Mutating a nanobody against bacterial methionine aminopeptidase

The target was a bacterial methionine aminopeptidase: MIIIKSQRELELMRKAGKITALALEEIEKHIKPGITTLELNKIAEEFILSQNATPTFKGYQGFPAAICTSVNEEVVHGIPGLKILKDGDIISVDVGAEFEGYNGDAARTFPVGNVKSDAMHLIEVTKQSFFEGIAYAKPGYRLSDISNAVQRYVESHNFSVVRDYVGHGIGQKMHEDPQIPNFGPPGKGPRLRQGMTLAIEPMVNMGGYEVYTLENNWTVVTKDGSLSAHYENTIAITDGEPEILTMI

The starting nanobody, numbered sequentially along its chain, was: DVQLVESGGGLVQPGGSLRLSCAASGFTSIILEMGWFRQAPGKEREFIGAIDISSGSTFYAVSVKGRFTISRDNSKNTLYLQMNSLRPEDTAVYYCAAQVYDSSTFSLEIYWGQGTLVTVSS

Here is the predicted structure of the unmutated complex.
């Protein structure tokens, strides 16, 4: 069952979304060669707590950190650790924040120092695929219209969409109905209705779409070792254009 | 209590080799990663490389890639750093580090050894 949010619930989600967006901005300030992903996690957790929110991912299904940090071939769910960022890396940072019982969820892929042009292109295409998708995030369209638009844009640039991981509904739970694939034919699935709140999250591989989970049971990597990028926002369906809750 | 004790440091000529060991003891929590760092006098601590315990995957700083190899003896809780083709700029105190996950508190902790000195000079 897809939960429709009231105006009061949407106000709480705007606040959670703002905190999530501000956390990503705070993290971005510290992304440079020489910083560990564990240091980024500390910065993020302290910021979220300072805003009277909690980091949703910490302890979520046993996840051990406040944020996910996925470097280069890591797709999603990277565990912050001893790895130091290097010039030329790309890093995807995923943040969840809970404010007064409601969640925001967002991710960005950042270049570390001077990255190669094909890596920057991957980042840019991944970000733009989100905006291509949400052009269909309106009443009168179906869920798979979003999914199809993401897929078409990504594949037109000779990248691939990760298939094993999906966007989702979001609200009082971090993961609510519906599941939102980044691929598929248009015109299928639930009709989009005002008050739906959705995490739209393209995950884009430079090479093939296949992925697998490392033996740590969390970190997902590309099967072929190619770069992967992640871009995500929490949105609300309105009677017109979608509202992006996790952008400033 | 987790303790990390490095050994194997010393004086070596340029082009030589040295193997460092890090003996880990007192584990009651899950080790996620182990790694090596170094610190030359007057400089900040520098990452050398690490091994992901669950996958066995290793990754290295550009400055040492191809010359240094990290391995772990699962049966002895010992991390190794094989250093080949040593250069004077490799002179530093080398530190072992472990990232540990406590599933009861969902917290990450990093433990450091005391360090072992490596001097590369003719």
């Amino acid at each position: 069952m897809i939960i429709i949010k009231s105006q009061r619930e949407l106000e709480l989600m705007r606040k959670a979304g703002k905190i999530t967006a501000l956390a990503l901005e705070e993290i971005e300030k510290h992304i440079k060669p020489g910083i560990t992903t564990l240091e980024l996690n500390k910065i993020a957790e302290e910021f979220i707590l300072s805003q009277n929110a909690t980091p949703t991912f910490k302890g979520y299904q046993g996840f051990p950190a406040a944020i996910c940090t996925s470097v280069n071939e890591e797709v999603v769910h990277g565990i912050p650790g001893l790895k130091i960022l290097k010039d030329g890396d790309i890093i995807s940072v995923d943040v969840g924040a809970e404010f007064e019982g409601y969640n925001g969820d967002a991710a960005r892929t950042f270049p570390v120092g001077n990255v190669k042009s094909d890596a920057m292109h991957l980042i840019e295409v991944t970000k733009q695929s989100f905006f291509e998708g949400i052009a269909y995030a309106k009443p009168g369209y179906r869920l798979s219209d979003i999914s199809n638009a993401v897929q078409r844009y990504v594949e037109s640039h000779n990248f691939s969409v990760v298939r094993d991981y999906v966007g989702h509904g979001i609200g009082q739970k971090m993961h609510e109905d519906p599941q939102i694939p980044n691929f598929g034919p248009p015109g299928k699935g639930p009709r989009l209705r005002q008050g739906m709140t959705l995490a739209i999250e393209p995950m884009v591989n430079m090479g093939g779409y296949e992925v697998y989970t490392l033996e740590n049971n969390w970190t997902v990597v590309t099967k072929d070792g190619s770069l992967s990028a992640h871009y995500e926002n929490t949105i609300a369906i309105t009677d017109g254009e979608p509202e992006i809750l996790t952008m400033i | 209590d987790v303790q990390l004790v490095e050994s194997g440091g010393g004086l070596v000529q340029p082009g030589g080799s040295l193997r460092l060991s890090c003996a880990a003891s007192g584990f009651t929590s899950i080790i996620l990663e182990m790694g090596w760092f170094r610190q030359a006098p007057g400089k900040e601590r520098e990452f050398i490389g690490a091994i992901d315990i669950s996958s066995g995957s290793t990754f290295y700083a550009v400055s040492v890639k191809g010359r240094f190899t990290i391995s772990r003896d699962n049966s002895k809780n010992t991390l190794y750093l094989q250093m080949n083709s040593l250069r004077p700029e490799d002179t530093a105190v080398y530190y072992c580090a472990a990232q540990v996950y406590d599933s009861s508190t969902f917290s990450l902790e990093i433990y450091w050894g005391q360090g072992t000195l490596v001097t590369v000079s003719s």

Every structure and every effect on binding described here was predicted by computer rather than measured.

The first step was F106→D in the nanobody's CDR3 loop, where the phenylalanine had rested against target G59 and G62. The modelled interface deteriorated, and the starting design remained the parent, the one on which further mutations were made. The variant could not be placed reliably. Glycines expose flat stretches of backbone, which may be a poor setting for a carboxylate that prefers water.

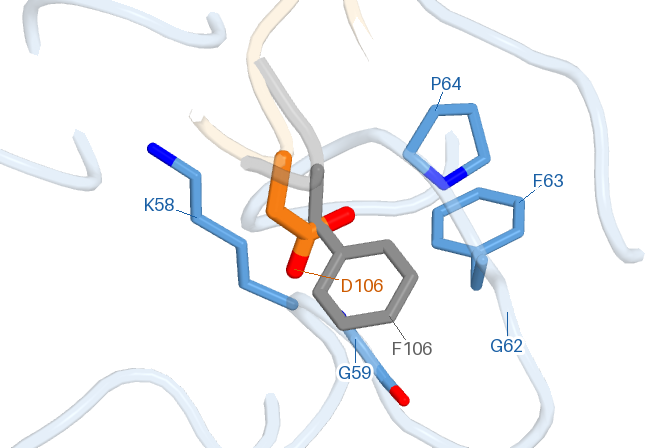
F106→D laid onto the parent's pose near target G59 and G62, with the old side chain gray, the new one orange and target residues blue. The close-ups each come from a single predicted structure, whose polar contacts are dashed; only those that persist from model to model count as bonds in the text.

Step two combined E33→D in CDR1, S57→R in CDR2, and Q99→N and F106→N in CDR3. E33 had touched target L82 and hydrogen-bonded to its backbone, Q99 had bonded to the backbone of target P80, F106 had lain on the glycines, and S57 had no consistent partner. The result was a large predicted gain, and this design became the parent.

R57 formed salt bridges with target E73 and E74 and leaned on L214, though it also approached the target's positive K83. D33 and N99 kept their backbone bonds with side chains one carbon shorter, and N99 nestled against target L38 and L82. N106 only grazed the surface, while nanobody Y101 lost its bond to target G62. Charge pairing and a closer fit probably helped, but this step alone could not apportion the credit.

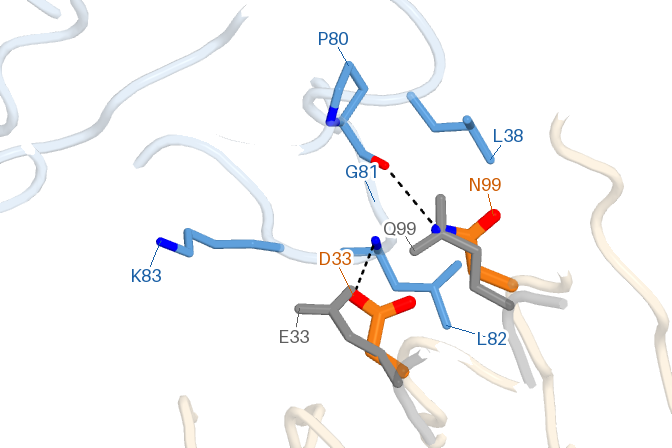
Q99→N and E33→D beside target L38, P80 and L82.

Step three, N99→I, replaced the amide that bonded to target P80 and touched L38 and L82. It was predicted to impair binding severely and was dropped. No dependable pose emerged. Isoleucine might seem a natural neighbor for leucines, but its branched hydrocarbon cannot hydrogen-bond to a backbone, which may have been the problem.

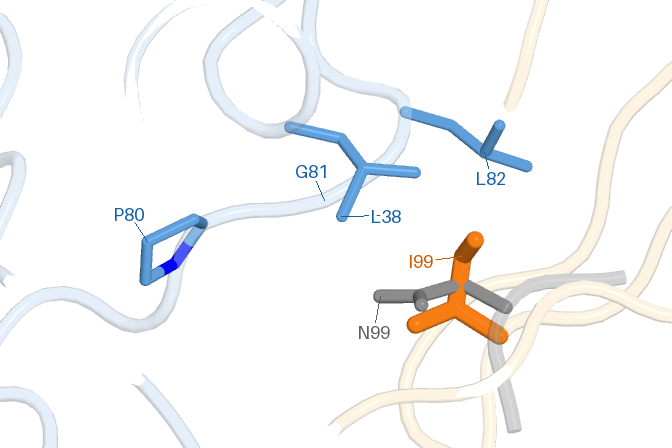
N99→I with target L38, P80 and L82.

Next came D33→F, at the CDR1 residue that lay against target L82 and bonded to its backbone. The variant fell far short of the parent in silico. Its position on the target was uncertain, but a plausible reading is that the ring removed a polar anchor and demanded more room than the site offered.

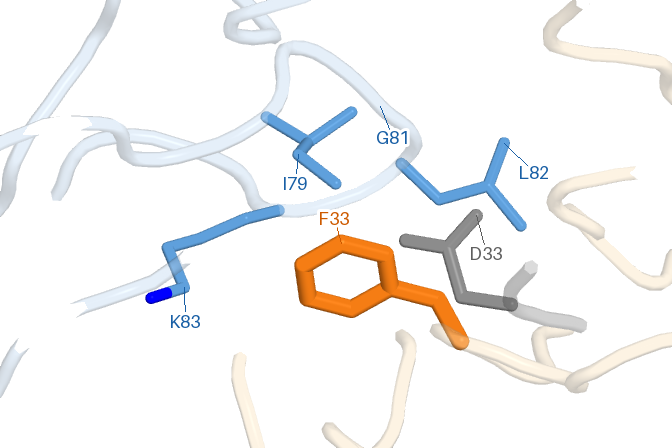
D33→F near target I79, G81, L82 and K83.

In step five, N99→F put an aromatic ring where the asparagine had met target L38, P80 and L82. A large predicted loss followed, with no trustworthy arrangement of the complex. Like isoleucine, phenylalanine lacks a side-chain hydrogen bond donor, and its bulk may have added crowding.

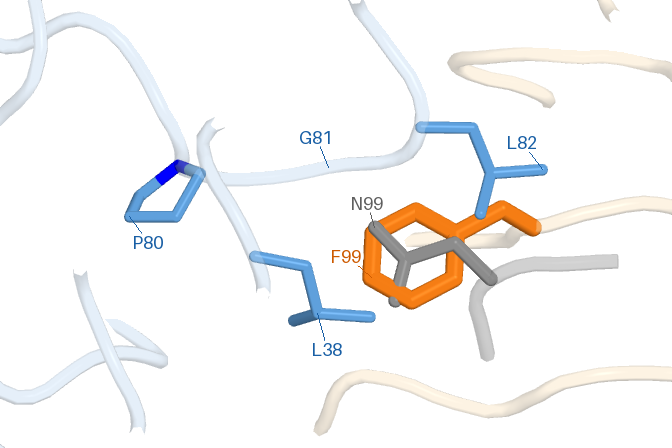
N99→F among target L38, P80, G81 and L82.

Step six made G35→P in CDR1, S54→E and R57→A in CDR2, and N99→S. G35 had brushed target L82, and S54 had touched target E215 and N216, bonding to the latter's backbone. R57 had supplied the salt bridges and N99 the bond to target P80. The modelled interface deteriorated sharply, leaving no credible pose. Lost anchors, a proline straining the nanobody's backbone, or a new negative charge beside target E215 could each have contributed.

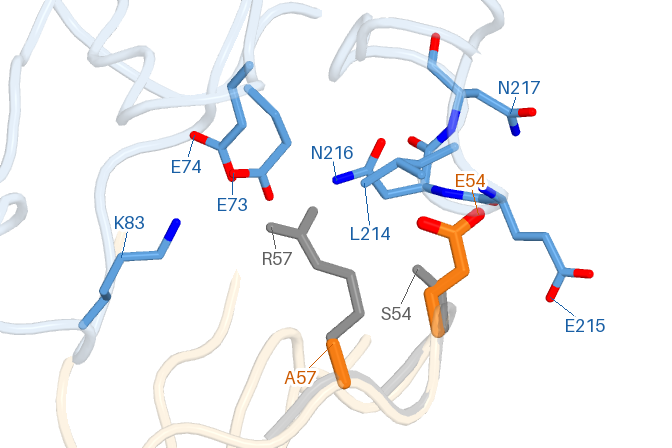
R57→A and S54→E laid onto the parent's pose, near target E73, E74, E215 and N216.

Step seven, N99→A, trimmed the side chain facing target L38, P80 and L82 to a methyl group. This design heavily underperformed the parent in silico. A99 made no lasting contact. Elsewhere, nanobody L32 and I110 picked up target I79 and L38, respectively, and nanobody D52 drew near the similarly charged target E74. Since alanine is unlikely to crowd anything, the asparagine's own interactions appeared to matter.

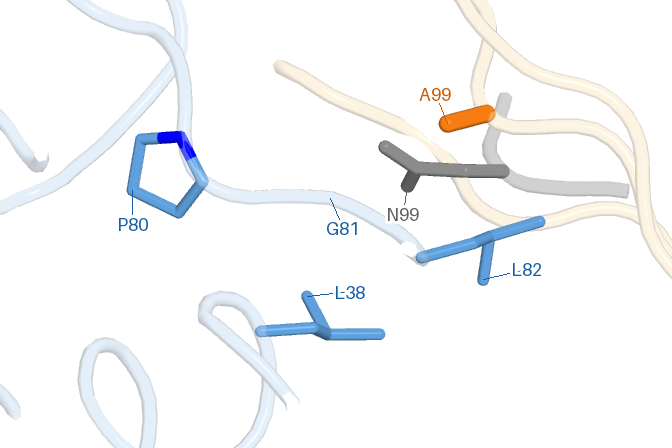
N99→A alongside target L38, P80 and L82.

Step eight, N99→Q, restored the starting residue at the position bonded to target P80. The predicted loss was large, and the nanobody found no convincing placement. Glutamine had made that bond in the starting design, so its chemistry was compatible, but in this parent the extra carbon apparently spoiled the fit. The reversal showed that the advance in step two depended on N99.

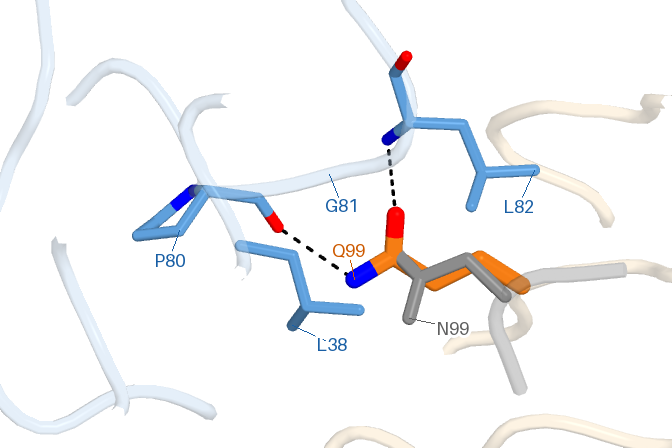
N99→Q next to target L38, P80 and L82.

Step nine was another reversal, N106→F, where the asparagine had only skimmed target K58 and G59. Predicted binding was essentially unchanged, so the parent kept N106. The ring sat more fully against both residues, to no evident benefit. Position 106 seemed to accept quite different neutral side chains, suggesting that the trouble in step one lay with aspartate's charge more than with the missing ring.

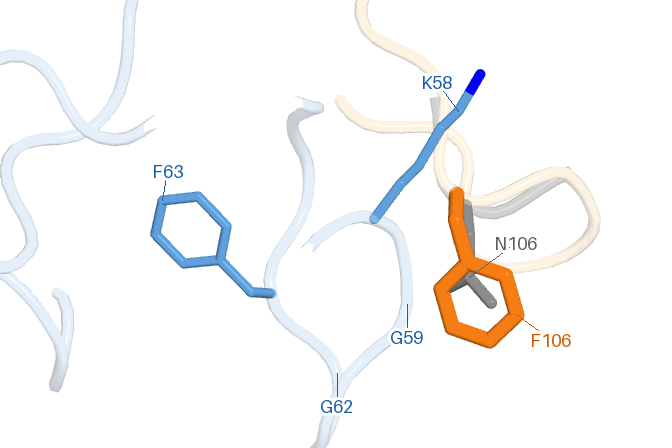
N106→F beside target K58, G59 and G62.

Step ten brought together R57→T, N99→A, Y101→F and N106→F. R57 had paired with target E73 and E74, N99 had bonded to target P80, Y101 in CDR3 had lain on target P64, and N106 had grazed target K58 and G59. The set was predicted to impair binding greatly, and no reliable pose was found. N99→A had been very costly alone and might explain this, with the missing arginine a possible further burden.

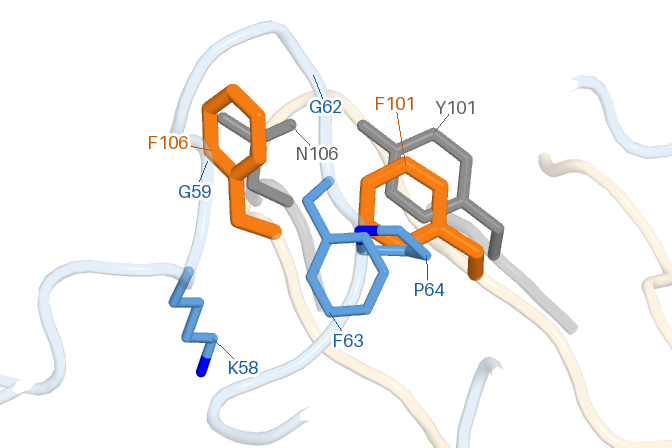
N106→F and Y101→F near target K58, G59 and P64.

Step eleven joined L32→R and M34→R in CDR1 to N99→S and S107→D in CDR3. Apart from N99, the old residues had made only glancing contact: L32 with target I79, M34 with target L82, and S107 with target K58 and P64. The modelled interface deteriorated greatly.

Both arginines merely brushed the target. D107 formed a salt bridge with target K58 but also neared the target's negative E45. S99 lost the bond to target P80 and scarcely reached L82. Serine was probably too short to stand in for asparagine, although its effect was not isolated.

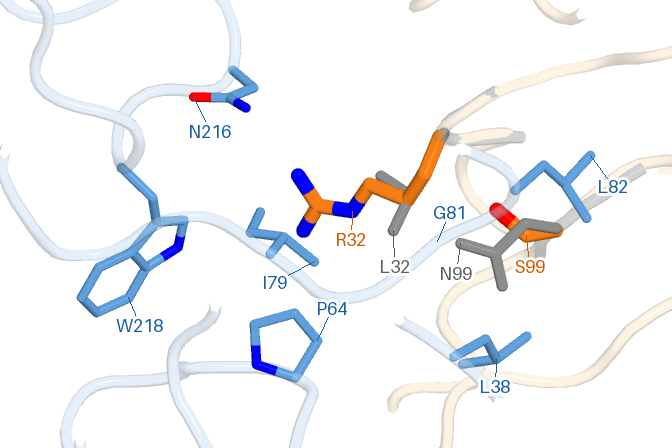
N99→S and L32→R with target L38, P64, I79, L82, N216 and W218.

In step twelve, R57→D reversed the charge of the residue that paired with target E73 and E74 and leaned on L214. The outcome was a clear predicted loss, though milder than those at position 99. The salt bridges and the leucine contact vanished, leaving D57 near target E73. Attraction had likely turned into repulsion, which supported a role for positive charge here.

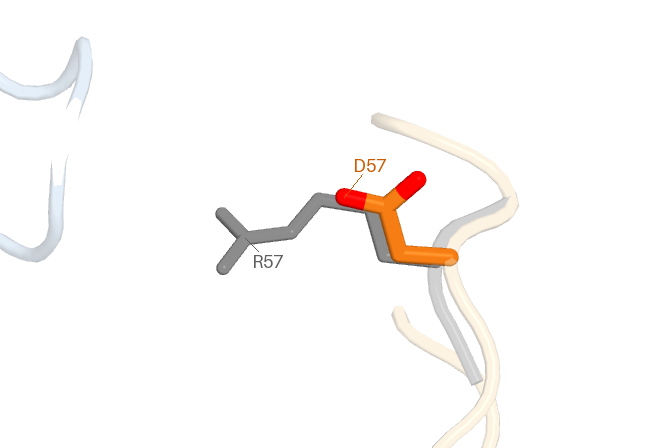
R57→D with the parent laid onto the new pose and no target residue close enough to draw.

Step thirteen tried I30→S in CDR1, where the isoleucine had no persistent contact with the target. The variant outperformed the parent in silico and took its place. S30 did not engage the target either, but nanobody L32 now met target P64, and framework residue F47 met target K83. A small polar residue may have let the loop settle differently, though the contacts gave no direct explanation.

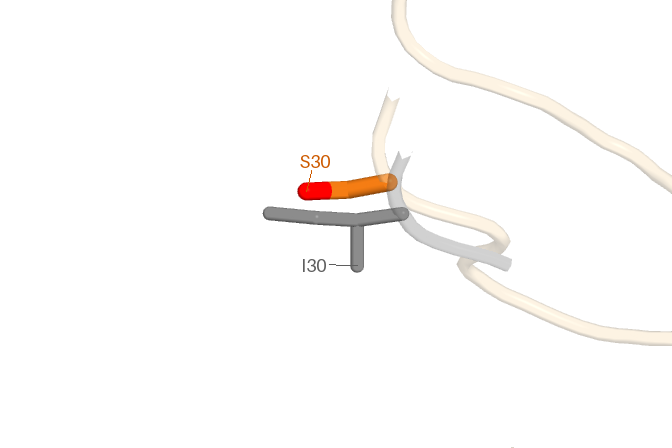
I30→S, with no target residue near enough to be shown.

Step fourteen, D52→E, lengthened an acidic CDR2 side chain that had lightly touched target N216. The modelled interface improved, and the mutation was carried into a new parent. E52 lay near target E74, a pairing that would normally repel. Meanwhile, nanobody K65 was no longer close to the like-charged target K86, and nanobody S54 lost its contact with target E215. Relief between the lysines may have helped, but the contacts did not clearly explain the gain.

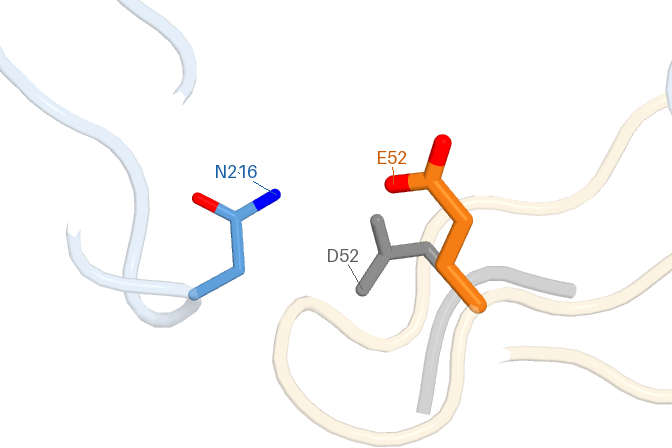
D52→E beside target N216.

Step fifteen combined D33→I and R57→K with L108→Y and I110→Y in CDR3. D33 had gripped the backbone of target L82, and R57 the target's glutamates. L108 had fitted against target L38, P64 and A65, and I110 against target L38 and L82. A large predicted loss resulted, without a dependable pose. Isoleucine could not keep the aspartate's hydrogen bond, and the tyrosines may have overfilled the hydrophobic patch. Lysine preserved the charge at 57, but no mutation's individual share could be judged.

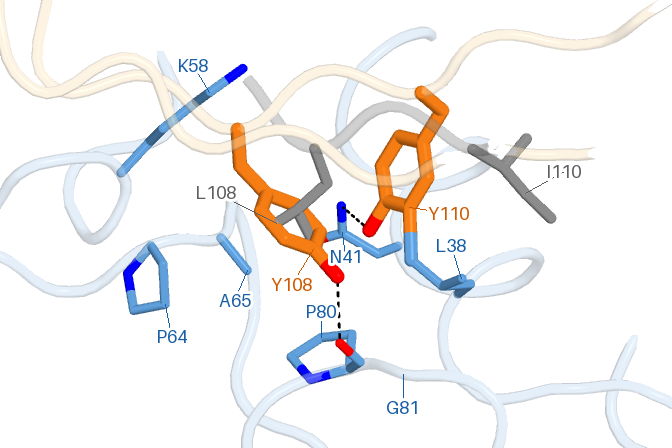
L108→Y and I110→Y near target L38, N41, P64 and A65.

Step sixteen, Y101→F, removed the hydroxyl from the CDR3 ring that rested on target P64. The variant performed about as well as the parent in silico, and the tyrosine stayed. F101 lay on the same proline, suggesting that the ring made the contact and the hydroxyl added little.

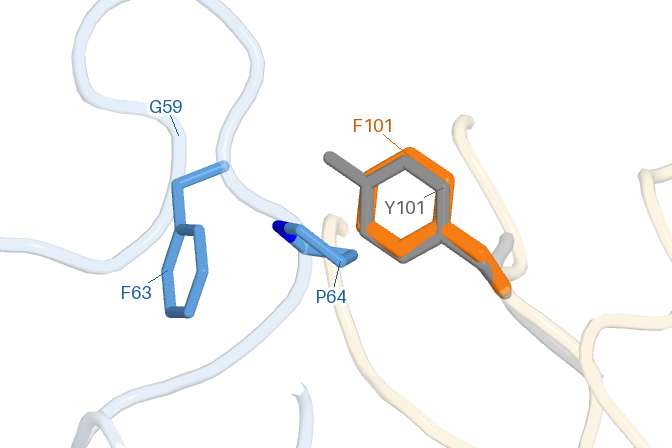
Y101→F with target G59, F63 and P64.

The best design was therefore the one from step fourteen, carrying I30→S, E33→D, D52→E, S57→R, Q99→N and F106→N. It far outperformed the starting nanobody in silico, and its interface was predicted with confidence.

Its sequence was: DVQLVESGGGLVQPGGSLRLSCAASGFTSSILDMGWFRQAPGKEREFIGAIEISSGRTFYAVSVKGRFTISRDNSKNTLYLQMNSLRPEDTAVYYCAANVYDSSTNSLEIYWGQGTLVTVSS

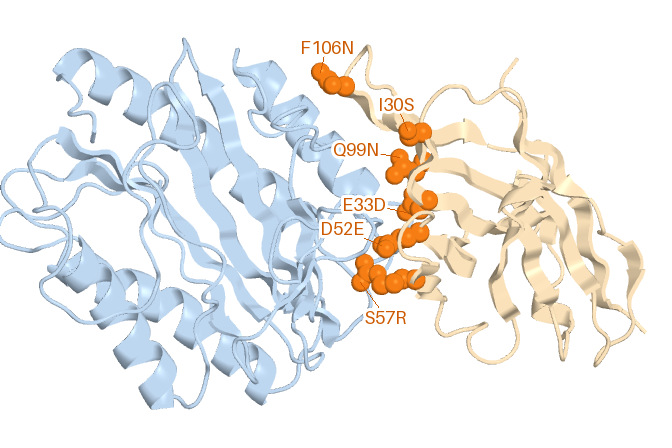
The whole final complex, with the target pale blue, the nanobody pale orange and the side chains that differ from the start as orange spheres.

Against this target, the predictions favored short polar side chains that reached the exposed backbone at P80 and L82. Asparagine at nanobody position 99 was the clearest preference, since smaller, hydrophobic and even slightly longer replacements all brought large predicted losses. Aspartate suited position 33, and arginine at 57 complemented target E73 and E74. Around these anchors, nanobody L108 and I110 covered the hydrophobic surface at target L38, an aromatic ring at 101 lay on target P64, and nanobody F47 and F59 rested against target K83.

The predictions also favored serine at nanobody position 30 and glutamate at 52, for less evident reasons, and allowed tyrosine or phenylalanine at 101 and asparagine or phenylalanine at 106. They argued against aspartate at 57 or 106, and above all against trading the hydrogen-bonding residues at 33 and 99 for hydrophobic bulk, however inviting the target's neighboring leucines looked.